Biochemist: What surface does this nanobody cover on its target, a molybdopterin dinucleotide-binding domain-containing protein from Archaeoglobi?

Target: MFRLTKLLKFEAFIVVARHSEQEKAVIYLNPEFAKKTGIKEGDVVSVTKDERKVNFRVKILDTAPENGGLIPNSIFASYLTDFENFKSFKAYLEIAEGEESKAEDIIKIIMDRK

Starting nanobody: EVQLLESGGGEVQPGGSLRLSCAASGSITNFYLSSWYRQAPGKQREWVSTILSNGLTYYAESVKGRFTISRDNAKNTLYLQMSSLRAEDTAVYYCARLVLDNSLGGQFLDYWGQGTLVTVKP

Structural biologist: A largely hydrophobic patch, including target I75, A103, I107 and M111 on helices and F83 on a loop. Numbering is sequential along each chain, not by an antibody scheme. No binder here has been made or tested; structures and outcomes alike are computed.

Biochemist: Does the N102R variant improve binding?

Structural biologist: Yes, it is a predicted improvement and becomes the working design. In CDR3, N102 has no lasting contact. The longer, positive arginine forms salt bridges with target D82 and E84 and hydrogen-bonds to D82's backbone. Binder F108 also gains contact with target I110.

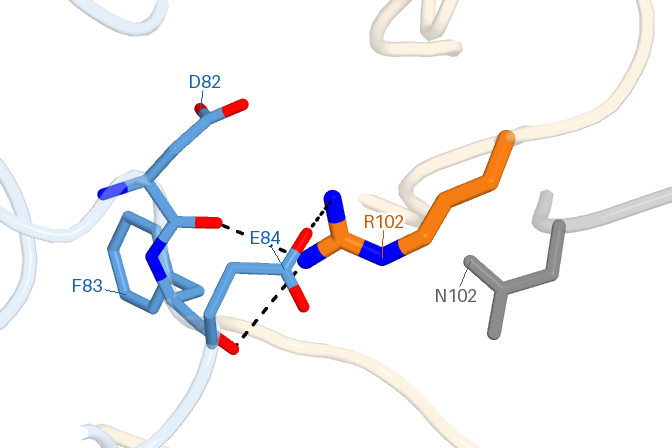
N102R beside target D82, F83 and E84, with the old side chain gray, the new orange and target residues blue. Throughout, dashed lines are the polar contacts of just the one model drawn; only those that persist from model to model count as bonds in the text.

Biochemist: Would Y58H, L100I and F108T together mature affinity?

Structural biologist: No, they sharply erode predicted affinity. In CDR2, histidine loses Y58's hydrogen bonds to the backbone of target Q22 and I75. In CDR3, threonine keeps target F83 and hydrogen-bonds to R113 but loses I110, while binder I100 reaches F83. The blame can't be assigned to any one substitution.

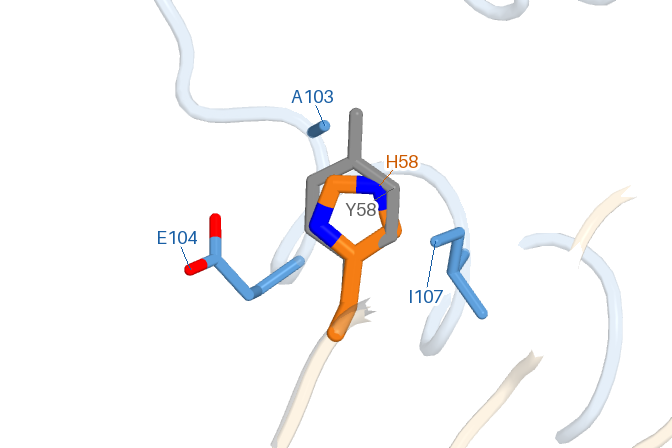
Y58H near target A103, E104 and I107, with the old binder overlaid on the new pose.

Biochemist: Does L52R undermine what the working design does well?

Structural biologist: Yes, severely, in the prediction. This CDR2 leucine rests against target I75. Arginine instead hydrogen-bonds to target S78 and the S74 backbone, apparently a poor exchange for hydrophobic contact. Binder Y58 also loses its bond to target Q22.

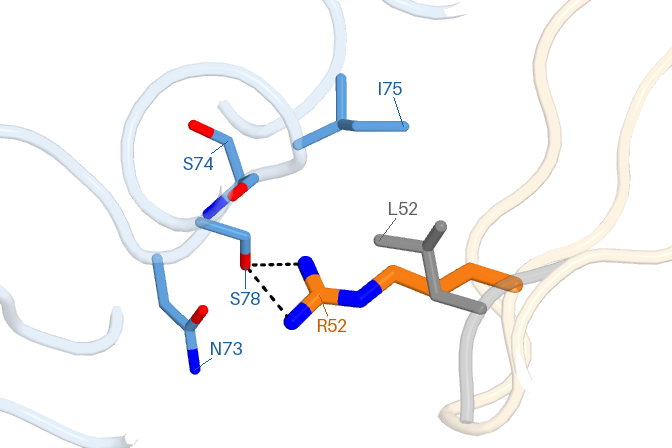
L52R among target N73, S74, I75 and S78.

Biochemist: How does Y32N affect affinity?

Structural biologist: Predicted affinity increases, so Y32N joins the working design. Both side chains touch target F83 from CDR1, and neighboring binder L33 now reaches target I110. Perhaps the smaller residue lets the loop settle closer.

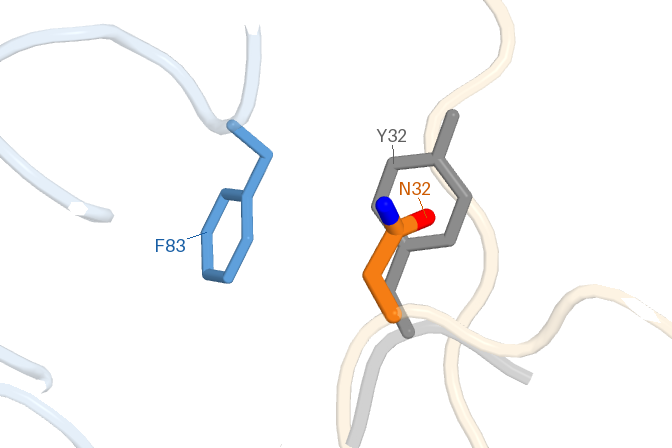
Y32N beside target F83.

Biochemist: Is L33W predicted to improve on the working design?

Structural biologist: No, it is a large step backward. Leucine touches target I110, and tryptophan adds I75, F83, I106 and I107. But binder L56, R102 and F108 each lose a contact, suggesting that the bulky ring displaces other parts of the interface.

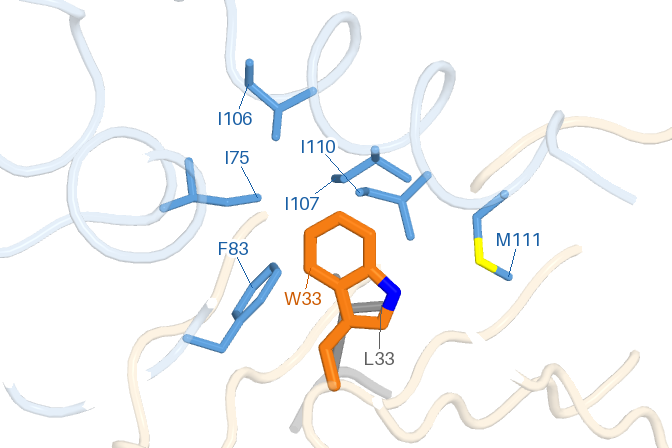
L33W among target I75, F83, I106, I107 and I110.

Biochemist: Does N32H represent an improvement?

Structural biologist: No, modelled binding is neither better nor worse. Histidine meets target F83 as asparagine does, and N32 stays.

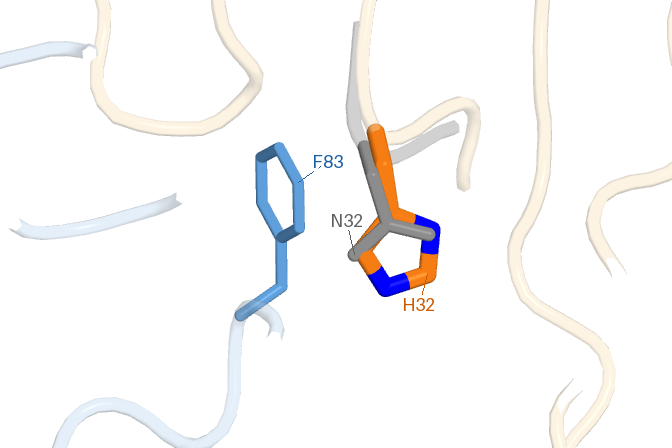
N32H beside target F83.

Biochemist: Would Y58G count as affinity maturation?

Structural biologist: No, computed affinity falls steeply. Tyrosine lies against target I75 and A103 and hydrogen-bonds to the Q22 and I75 backbone. Glycine, with no side chain, only grazes I75, and new contacts elsewhere in CDR2 apparently cannot compensate.

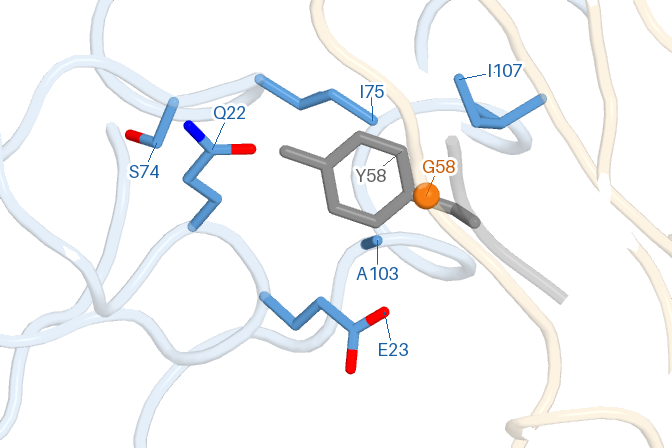
Y58G near target Q22, I75 and A103.

Biochemist: Does Y58L undermine the working design?

Structural biologist: Yes, predicted binding is far worse. Leucine preserves contact with target I75 and A103 but cannot make either backbone hydrogen bond. Hydrophobic contact alone seems insufficient here.

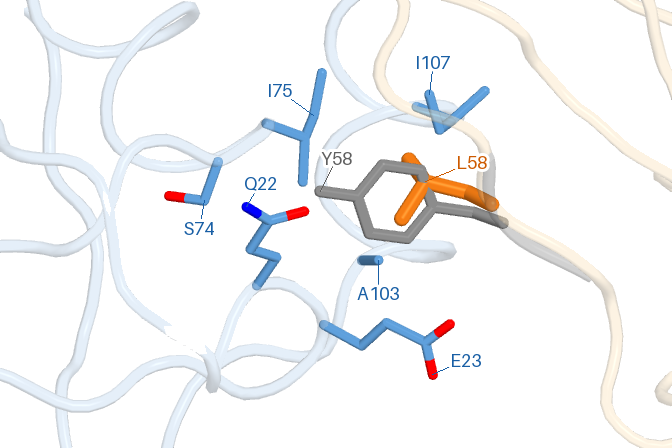
Y58L near target Q22, I75 and A103.

Biochemist: Evaluate the combined effect of L33H, L109F and D110I.

Structural biologist: Predicted affinity decreases greatly. Binder position 33 shifts from target I110 to I107, position 109 makes no stable contact either way, and the new isoleucine meets target M111. Placing polar histidine among hydrophobic residues may be costly, but this variant doesn't isolate that.

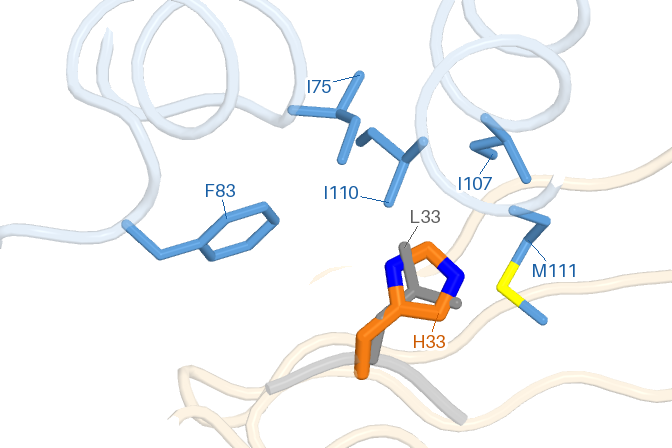
L33H among target I75, F83, I107, I110 and M111.

Biochemist: Is the variant with T50V, Y58W and F108G expected to do better?

Structural biologist: No, much worse. Valine keeps threonine's contact with target I107. Tryptophan touches more of the target but lacks tyrosine's backbone bonds, and glycine gives up the ring that covered target F83 and I110. Either loss could matter.

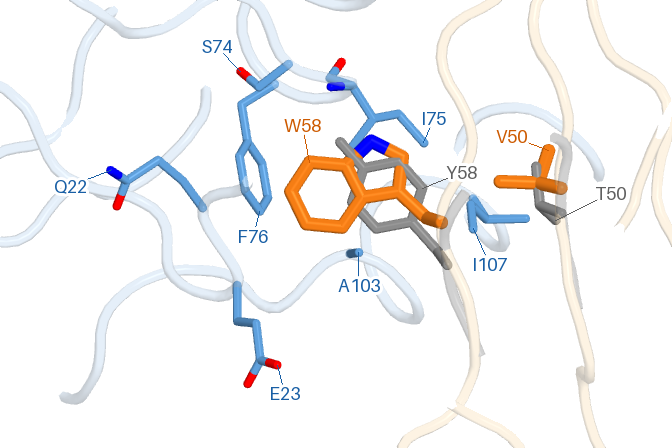
Y58W and T50V near target Q22, I75, F76, A103 and I107.

Biochemist: Do N54D, L98A and D110S together improve binding?

Structural biologist: Yes, predicted binding improves, and all three enter the working design. In CDR2, aspartate turns a glancing contact with target N73 into a hydrogen bond. In CDR3, alanine still touches target M111, while serine, replacing an aspartate with no stable contact, lies against M111 and bonds to its backbone. Binder L33 adds target I107 and M111. Smaller side chains may let that helix approach, though the credit belongs to the set.

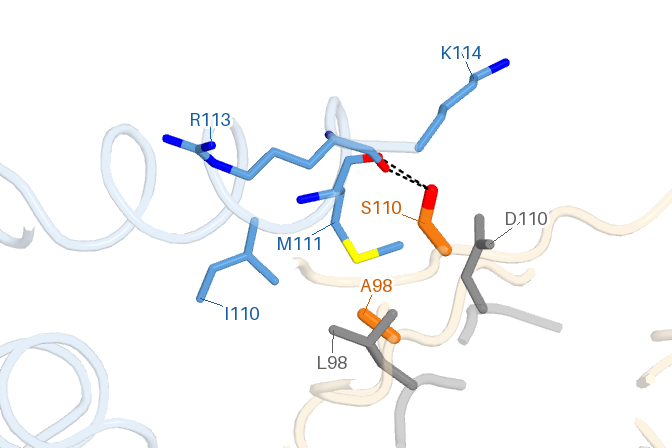
D110S and L98A near target I110, M111, R113 and K114.

Biochemist: Would D54N, A98P and R102Q be an affinity-maturing combination?

Structural biologist: No, it erodes predicted affinity. Asparagine keeps the bond to target N73, and proline touches target I110 as well as M111. Neutral glutamine loses the salt bridge to target E84 and the bond to D82's backbone, a plausible cause, though not separated from the others.

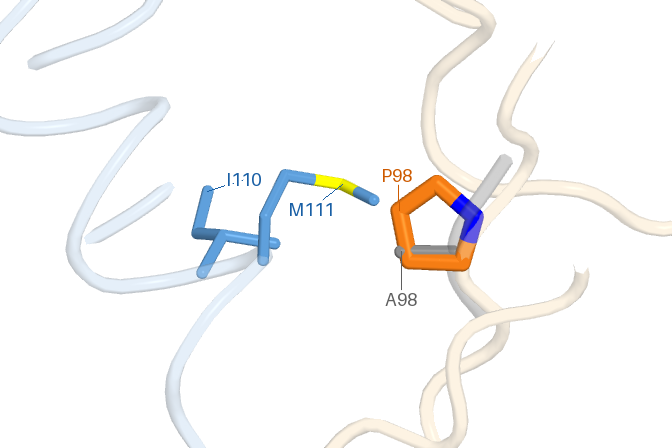
A98P beside target I110 and M111.

Biochemist: Does L33V compromise the working design?

Structural biologist: No, it keeps pace in the prediction, and L33 stays. Valine retains target I110 and M111 and trades I107 for F83, so another modest aliphatic side chain seems to fit.

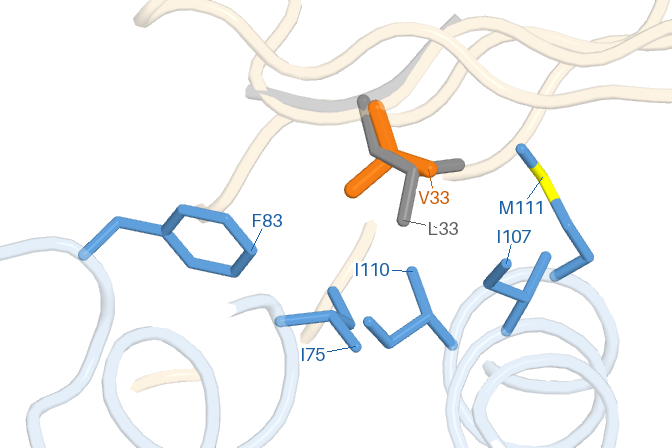
L33V among target F83, I107, I110 and M111.

Biochemist: What does L33F do to affinity?

Structural biologist: Computed affinity decreases sharply. Phenylalanine keeps target I110 and M111, loses I107 and adds I75 and F83. Those contacts resemble valine's and don't explain the drop, though the result with tryptophan also suggests that rings fit poorly.

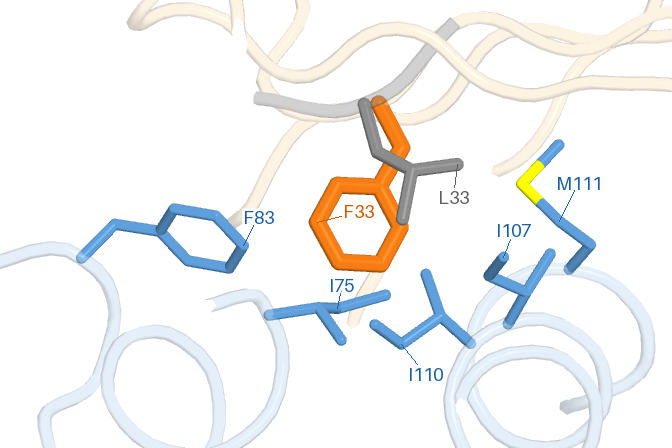
L33F among target I75, F83, I107, I110 and M111.

Biochemist: Is L104S a predicted improvement?

Structural biologist: No, roughly equal, so L104 stays. Neither side chain at this CDR3 position consistently touches the target.

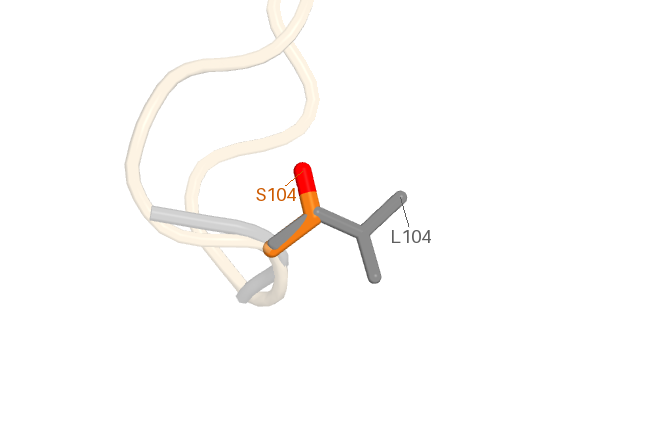
L104S, with no target residue close enough to draw.

Biochemist: Does the F108E variant bind better?

Structural biologist: No, it is a large predicted regression. Phenylalanine sits against target Y79, F83 and I110. Glutamate abandons these for a salt bridge with target R113 and approaches the negative D82. Lost hydrophobic contact and charge repulsion probably both contribute.

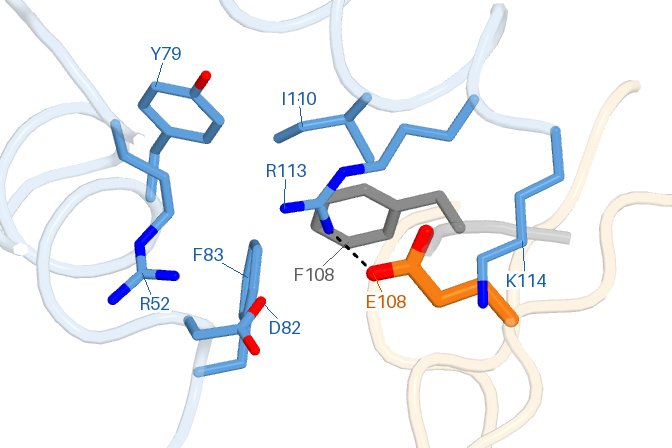
F108E among target Y79, D82, F83, I110 and R113.

Biochemist: Would T50Y mature affinity?

Structural biologist: No, it heavily erodes predicted affinity. Tyrosine keeps this CDR2 position's contact with target I107 and adds I75, but binder Y58 loses its bond to I75, and binder L33 and Y37 lose target M111. Crowding is a likely reason.

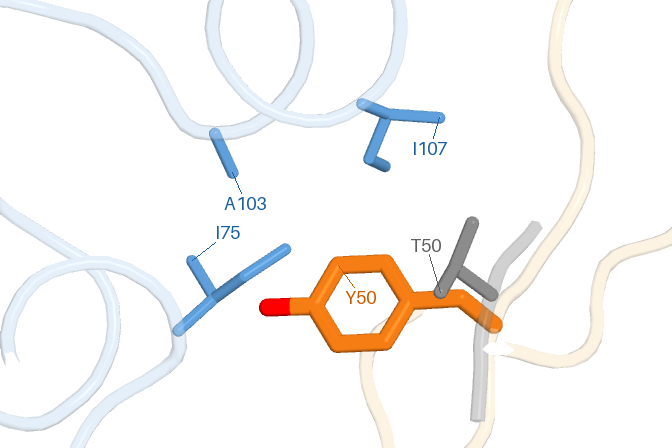
T50Y near target I75, A103 and I107.

Biochemist: Which design ranks best overall?

Structural biologist: The one carrying Y32N, N54D, L98A, N102R and D110S. It is predicted to bind far better than the start, with a confidently modelled interface.

Final nanobody: EVQLLESGGGEVQPGGSLRLSCAASGSITNFNLSSWYRQAPGKQREWVSTILSDGLTYYAESVKGRFTISRDNAKNTLYLQMSSLRAEDTAVYYCARAVLDRSLGGQFLSYWGQGTLVTVKP

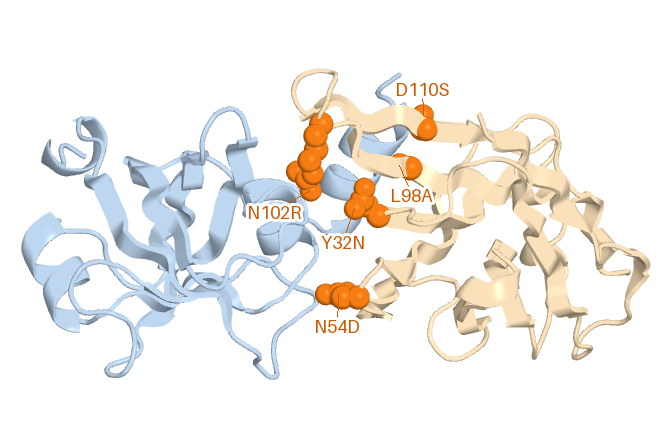
The final complex, with the target pale blue, the binder pale orange and side chains that differ from the start as orange spheres.

Biochemist: What does this target want from a binder?

Structural biologist: The predictions favor a closely fitted hydrophobic center with polar contacts around it. On the binder, that means tyrosine at 58 for the backbone of target Q22 and I75, leucine at 52 against target I75, and phenylalanine at 108 against target Y79, F83 and I110. Leucine or valine suits binder 33, asparagine or histidine suits 32, and arginine at 102 complements the target's acidic D82 and E84. Binder D54, A98 and S110 are favored as a group, engaging target N73 and M111.

The predictions argue against aromatic bulk at binder 33 or 50, arginine at 52, glutamate at 108, and giving up Y58's hydrogen bonds. A side chain that touches more of this target does not necessarily fit it better.